The target is an RNA-binding protein from Gammaproteobacteria.

Target sequence: MVIMLFNVPADASVDELRDFLAGHGMSDASDLELVPGDGSQPAATFRLPVSASVAETVAEHLKGKVWREHVLGAQALLMTSH

Starting antibody Fv, numbered sequentially along each chain: VH: QVQLQQSGPGLVKPSQTLSLTCTVAGGSVSSRNVYWSWIRQPAGKGLEWIGRIFYSGSTNYNPSLKSRVTISVDTSKNQFSLRLSSVTAEDTAVYYCARGSRPTTVSPKKMDVWGKGTTVTVSS VL: AIRMTQSPSSLSASVGDRVTITCQASQDLGVDLNWYQQKPGKAPKLLIYVAETLQTGVPSRFSGSGFGTDFTFTISSLQPEDIATYYCQQDNIHSATFGQGTKLEIK

In silico complex, binder last:
Amino acid sequence: MVIMLFNVPADASVDELRDFLAGHGMSDASDLELVPGDGSQPAATFRLPVSASVAETVAEHLKGKVWREHVLGAQALLMTSH
Amino acid sequence: QVQLQQSGPGLVKPSQTLSLTCTVAGGSVSSRNVYWSWIRQPAGKGLEWIGRIFYSGSTNYNPSLKSRVTISVDTSKNQFSLRLSSVTAEDTAVYYCARGSRPTTVSPKKMDVWGKGTTVTVSS
Amino acid sequence: AIRMTQSPSSLSASVGDRVTITCQASQDLGVDLNWYQQKPGKAPKLLIYVAETLQTGVPSRFSGSGFGTDFTFTISSLQPEDIATYYCQQDNIHSATFGQGTKLEIK
């Protein structure tokens, strides 16, 4: 399952994201990707090898967490095959 | 595919240093996506994690043992090792080495490969 | 240090019974919890990782669930070969900690 974080620090690194996720019980997160966009709302994505219901619980757990003074949003994404 | 082959003495005298070695077969001790662990189990008791080491030499140790534990890697021999100093009878146990995976696209964190164990007795 | 408490410490059950073991952590683990099986005289074997995901080759009668501090391990229909001690384990960036174990016997 893929989870998206919103409002991440604009200058965050993949290593900082990995450490943040590990500190919140997602040490098995993979495919970490920073999505800077236009810089106004930087985001990130990561994958967990869990069910959709657990991914939604993880997203709810991460909503409102503070990382480097940024209040995070989070959403579990539906995997789409083309 | 990957196997862990344990070696080291089964008898150690009190106050001496216990030294065990684990040889990695069918894989590399230098893999960036894994860590190498030591675990022990006294007879009839539960598992106690001792510590782990990454290919880079970074370590994490069980706080209750940290002052007596050294874990090291020898990349030239494809080995990692445990040293436990100042042993007492309370250190008598079966000692296991194990591989833990770090998160990757295909390799989630887990201890999925174990050595067969080495019985170590601390006795005069 | 994270404390991991399993319940019960031991149990006896009949073949075909549903068996449930719980694991409680002193700190929020998120999903970073694993379950191991250890048969007498053998090294532990990984059954479940990331709270709920079965390791390859593990029978579907084994399952895990939980999040945060409270985790459950279930055998849906106990088989004779399931006699073992079962351990939960947290694994974070600083340490790994095992629960005290649950001995499972067949009546």

Every structure and binding verdict here comes from a computed prediction of the interface, not from measurement.

## Mutant 1

VL H94F changes a CDR-L3 histidine that has no steady target contact. With this mutation, the complex is predicted to form less readily than with the starting design, which remains the incumbent. No reliable pose emerges, and the contacts do not explain why.

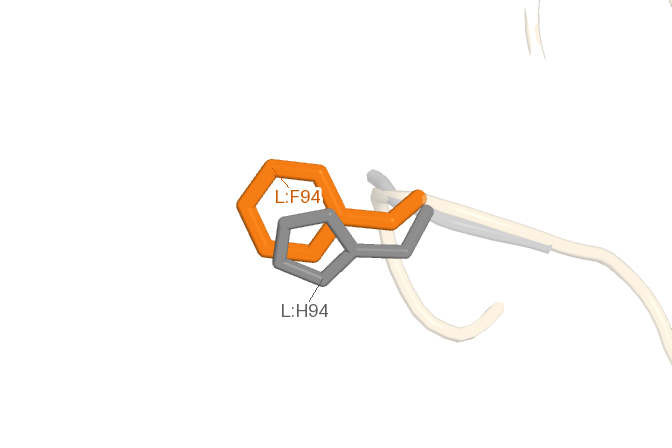
VL H94F on the incumbent's pose, with the old side chain gray, the new one orange and no target residue (blue in these close-ups) near enough to draw. Throughout, dashed lines are the polar contacts of just the one model drawn; the description keeps to bonds found in a majority of the models.

## Mutant 2

VL V31Y/D32K/E52Q alters three hydrogen-bonding residues. V31 and D32 in CDR-L1 bond backbone to backbone with target G25, and D32 also bonds to target M26 and S27. E52 in CDR-L2 bonds to target S51.

Predicted binding shows a loss relative to the incumbent, and the pose is uncertain. Lysine might seem suited to nearby target D28, but it cannot accept hydrogen bonds as aspartate does. That may matter, though the three mutations cannot be separated.

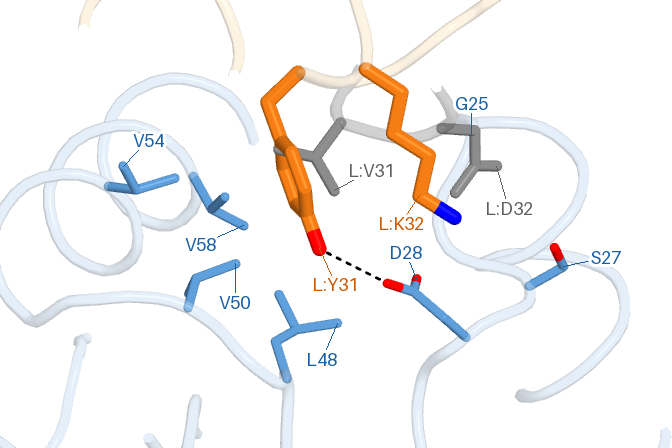
VL V31Y and D32K, with target residues including G25, S27 and D28.

## Mutant 3

VL T53Y replaces a CDR-L2 threonine that hydrogen-bonds to the backbone of target P49. Put simply, the binder is predicted to stick less tightly. The model cannot place it with confidence; perhaps the aromatic ring is too bulky beside this target loop.

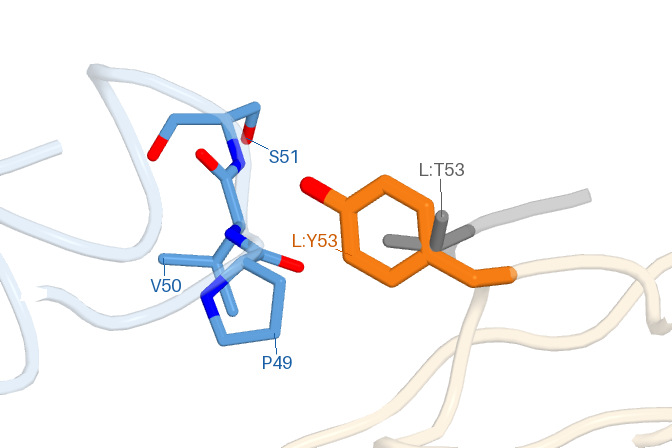
VL T53Y beside target P49, V50 and S51.

## Mutant 4

VL A51L enlarges a CDR-L2 alanine with no steady target contact. For predicted binding, the mutation is strongly beneficial, and this mutant becomes the incumbent.

L51 packs against target V54, and VL V31 gains packing on target M26. Leucine probably covers a hydrophobic spot on the helix that alanine cannot reach. This seems to outweigh the loss of a VH T104 hydrogen bond to target S30 and some packing by VH P103 and VL D32.

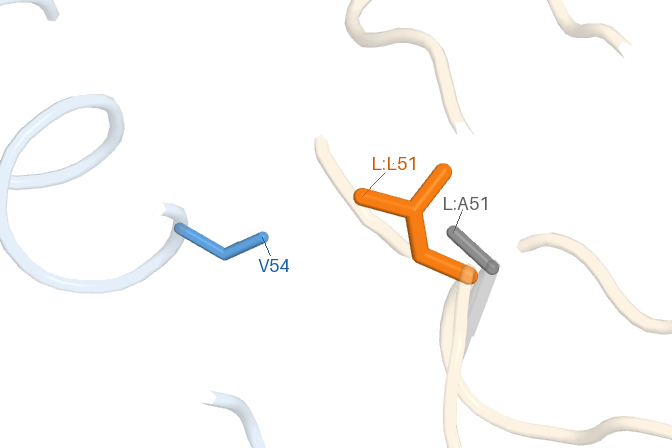
VL A51L beside target V54.

## Mutant 5

VH R102Q/P103M changes two CDR-H3 residues at target D28: R102 forms a salt bridge with it and P103 packs against it. Introducing the pair is expected to lower binding.

Q102 has no steady contact, M103 only grazes target S30, and VH K110 also loses its salt bridge to target D28. Leaving that acid without its positive partners is a plausible cost.

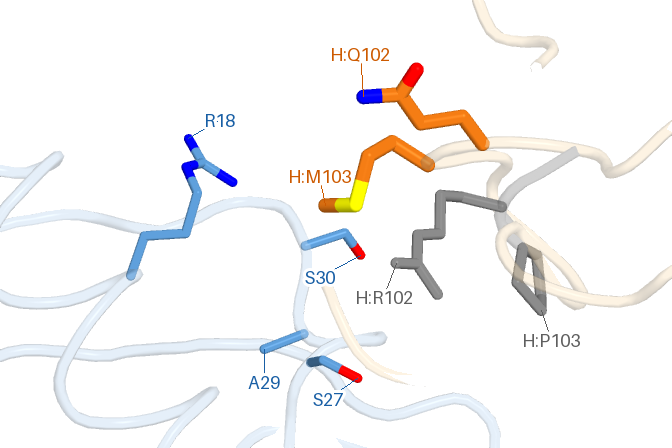
VH R102Q/P103M near target R18, S27, A29 and S30, with the old binder laid onto the new pose.

## Mutant 6

VL E52N/T53E replaces E52, which bonds to target S51 and packs on target V54, and T53, which bonds to the backbone of target P49. Once these mutations are made, the modelled grip is far looser than the incumbent's.

No dependable pose results. Asparagine may be too short to reach target S51, and glutamate may suit the nonpolar target P49 poorly.

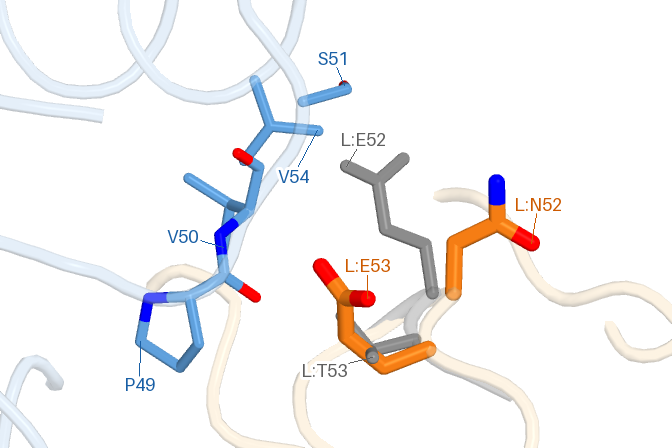
VL E52N/T53E on the incumbent's pose, near target P49, V50, S51 and V54.

## Mutant 7

VL D32N/L51N changes the aspartate bonded to target G25 and S27 and the leucine packed on target V54. The complex is predicted to form far less readily, and its geometry is unresolved.

Position 51 loses its hydrophobic side chain, while position 32 trades a charged hydrogen-bond acceptor for a neutral amide. Either could be responsible.

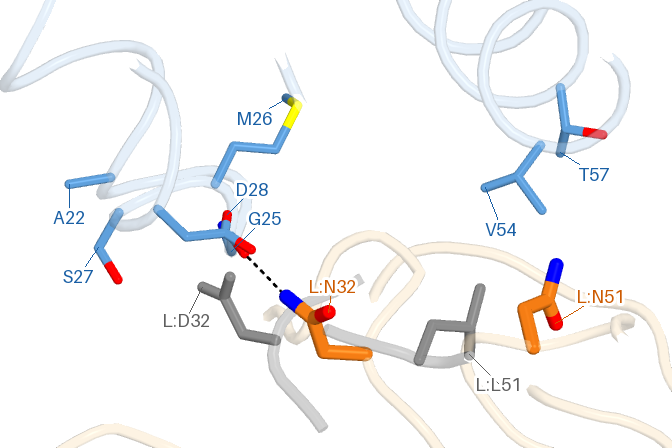
VL D32N/L51N, with target residues including G25, S27, D28 and V54.

## Mutant 8

VH K110Y with VL E52H/N92S replaces a lysine salt-bridged to target D28, the glutamate bonded to target S51, and a CDR-L3 asparagine that brushes target S27. The computed result is a large loss of binding relative to the incumbent.

There is no trustworthy pose. Disturbing two separate polar anchors at once is a likely cause.

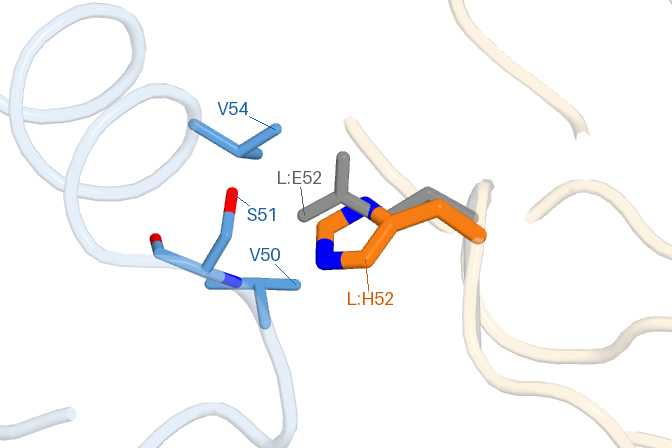
VL E52H on the incumbent's pose, near target V50, S51 and V54.

## Mutant 9

VH P103K with VL G30L changes the proline packed on target D28 and a CDR-L1 glycine that skims target H24 and G25. The binder is predicted to stick much less tightly.

K103 finds no steady partner, whereas L30 packs on target H24, G25, M26, V58 and H61. More contact does not guarantee a better fit: leucine may crowd this site, or CDR-H3 may need proline's rigidity.

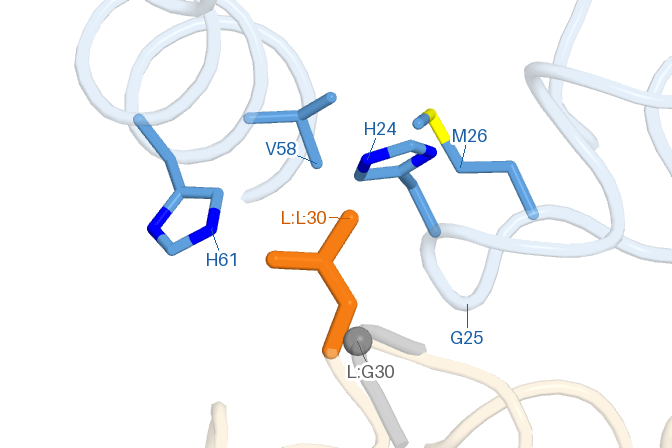
VL G30L among target H24, G25, M26, V58 and H61.

## Mutant 10

VH R102K/T105N replaces the arginine paired with target D28 and a CDR-H3 threonine packed on target R47. As far as predicted binding goes, the pair is neutral, and the incumbent stays.

K102 keeps the charge but makes no steady contact, while N105 hydrogen-bonds to target D31. The new bond may offset the lost salt bridge.

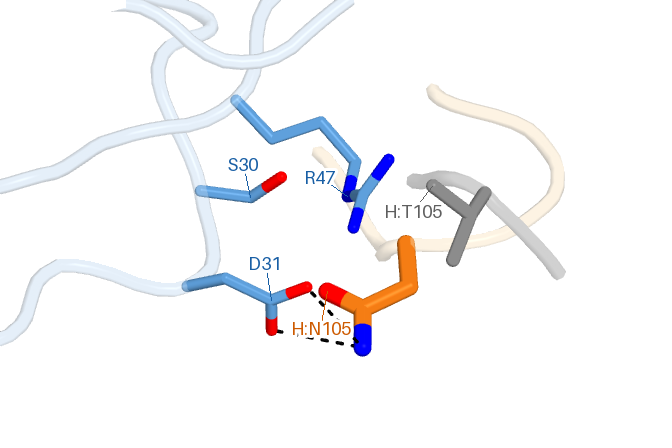
VH T105N near target S30, D31 and R47.

## Mutant 11

VL L29D/D32T changes a CDR-L1 leucine in slight contact with target G25 and the aspartate bonded to target G25 and S27. Introducing both is expected to lower binding sharply.

The binder has no settled position in the model. Threonine probably cannot reproduce the aspartate's bonds, and a charge at position 29 may disturb the loop's own packing.

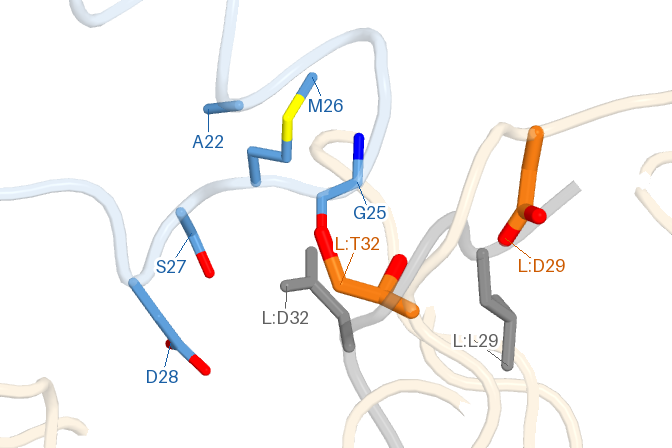
VL L29D/D32T near target A22, G25, M26, S27 and D28.

## Mutant 12

VL D32G removes the side chain that bonds to target S27 and lies near the like charge of target D28. The predicted grip is far looser than the incumbent's, with no reliable pose.

This single mutation isolates D32. Its hydrogen bonds and packing appear to be worth more than any relief from charge repulsion, although glycine may also loosen the loop.

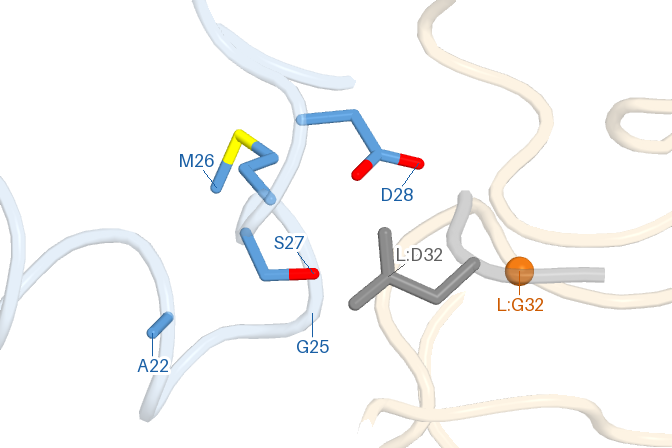
VL D32G near target A22, G25, M26, S27 and D28.

## Mutant 13

VH R102F/T105S with VL D91Y alters the arginine paired with target D28, the threonine on target R47, and a CDR-L3 aspartate that grazes target S27. The complex is predicted to form much less readily.

F102 and S105 make no steady contact, and Y91 still only grazes target S27. VH K109 gains contacts with target S27 and D28, but VH K110 loses its salt bridge and VL V31 its packing on target M26. As in mutant 5, both salt bridges to target D28 disappear, which may explain part of the drop.

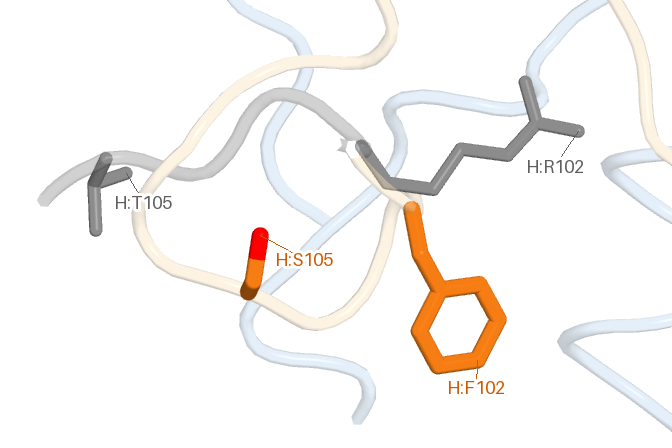
VH R102F/T105S, with the old binder laid onto the new pose and no target residue close enough to draw.

## Mutant 14

VL G30A/T53V replaces the glycine skimming target H24 and G25 and the threonine bonded to the backbone of target P49. Computed binding shows a gain, and this mutant becomes the incumbent.

A30 packs on target G25, V53 packs on target P49, and VL D32 regains packing on target M26. Small nonpolar groups seem to fit here, even at the price of a hydrogen bond, though neither mutation is tested alone.

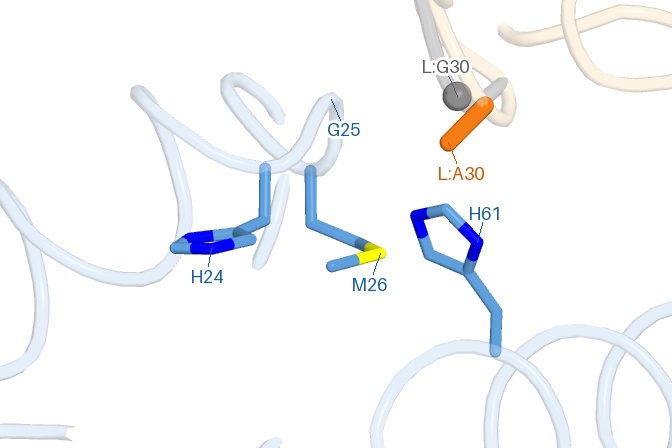
VL G30A near target H24, G25, M26 and H61.

## Mutant 15

VH T105Q with VL L51V/V53I changes a threonine now just brushing target S30, the leucine on target V54 and the valine on target P49. The binder is predicted to stick less tightly.

I53 still packs on target P49, but Q105 and V51 have no steady contact, and VL D32 loses its packing on target M26. Valine at 51, like the original alanine, seems too short to reach target V54.

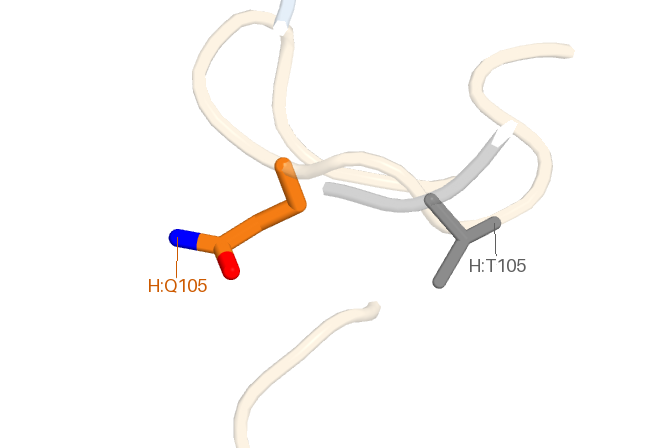
VH T105Q, with the old binder laid onto the new pose and no target residue within drawing range.

## Mutant 16

VL I93Y replaces a CDR-L3 isoleucine packed on target A22. For predicted binding the mutation is neutral, so it is not kept. Y93 retains that contact and adds target G23, suggesting room for a larger side chain but little reward.

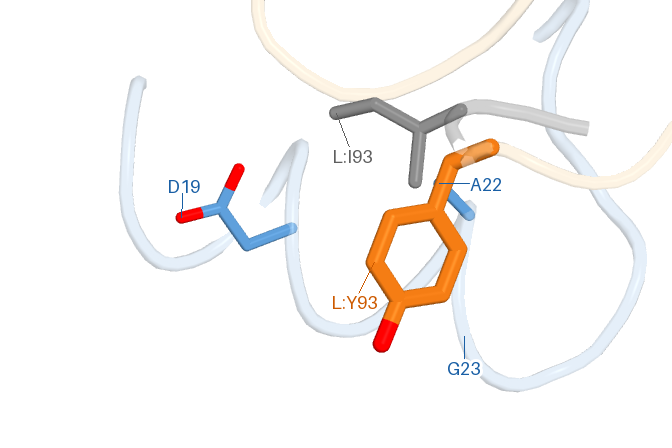
VL I93Y near target D19, A22 and G23.

## Mutant 17

VH V106G trims a CDR-H3 valine with no steady target contact. It is expected to leave binding intact, and the incumbent stays. G106 lightly touches target S30, while VH P103 loses its packing on target D28. The valine side chain appears dispensable.

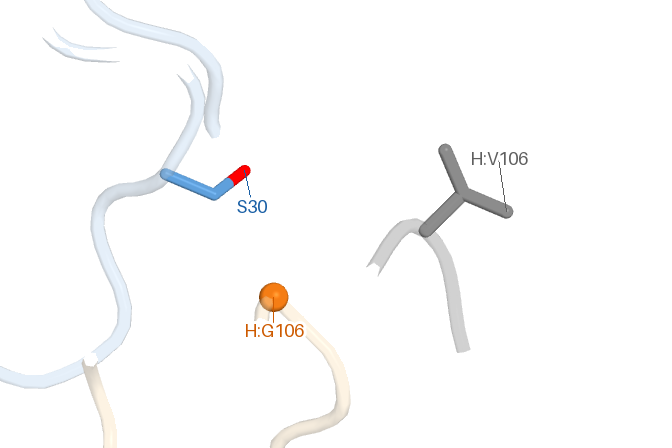
VH V106G near target S30.

## Mutant 18

VH G57R/T105S/V106G changes a CDR-H2 glycine and the CDR-H3 valine, neither in steady contact, and the threonine brushing target S30. The mutant is predicted to grip more tightly than the incumbent and replaces it.

S105 hydrogen-bonds to target D31, and VH R102 regains a salt bridge to target D28, although VL D32 loses packing on target M26. R57 and G106 make no steady contact. V106G alone is neutral and S105 makes no bond in mutant 13, so the gain may depend on the combination, perhaps through a more flexible CDR-H3.

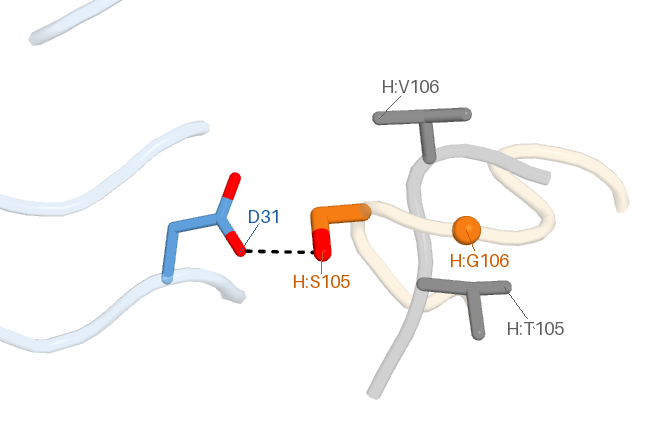
VH T105S/V106G near target D31.

## What the target wants

The best design is mutant 18, which carries VH G57R/T105S/V106G and VL G30A/A51L/T53V. It is predicted to bind far better than the start, with a confidently modelled interface.

Final sequence: VH: QVQLQQSGPGLVKPSQTLSLTCTVAGGSVSSRNVYWSWIRQPAGKGLEWIGRIFYSRSTNYNPSLKSRVTISVDTSKNQFSLRLSSVTAEDTAVYYCARGSRPTSGSPKKMDVWGKGTTVTVSS VL: AIRMTQSPSSLSASVGDRVTITCQASQDLAVDLNWYQQKPGKAPKLLIYVLEVLQTGVPSRFSGSGFGTDFTFTISSLQPEDIATYYCQQDNIHSATFGQGTKLEIK

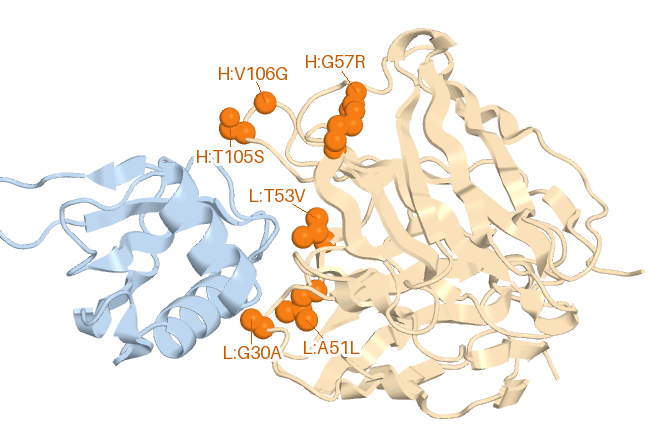
The final complex, with the target pale blue, the binder pale orange and side chains that differ from the start as orange spheres.

The predictions favor a VL that hydrogen-bonds to two target loops. V31 and D32 hold target G25 and S27, and E52 holds target S51. Every mutant that replaces D32 or E52 fares worse, though only D32 is tested alone.

Around these bonds, the models prefer nonpolar side chains of matched size: VL L51 on target V54, the clearest single gain, with the smaller VL A30 on target G25 and VL V53 on target P49. VL F67, never varied, covers target T57, V58 and H61, while VL position 93 accepts isoleucine or tyrosine at target A22.

From VH, the predictions favor positive R102 and K110 at target D28, P103 packed beside them, and a small hydrogen-bond donor at 105 for target D31. They argue against shortening VL L51, placing aromatics at VL 53 or 94, or giving up both salt bridges to target D28.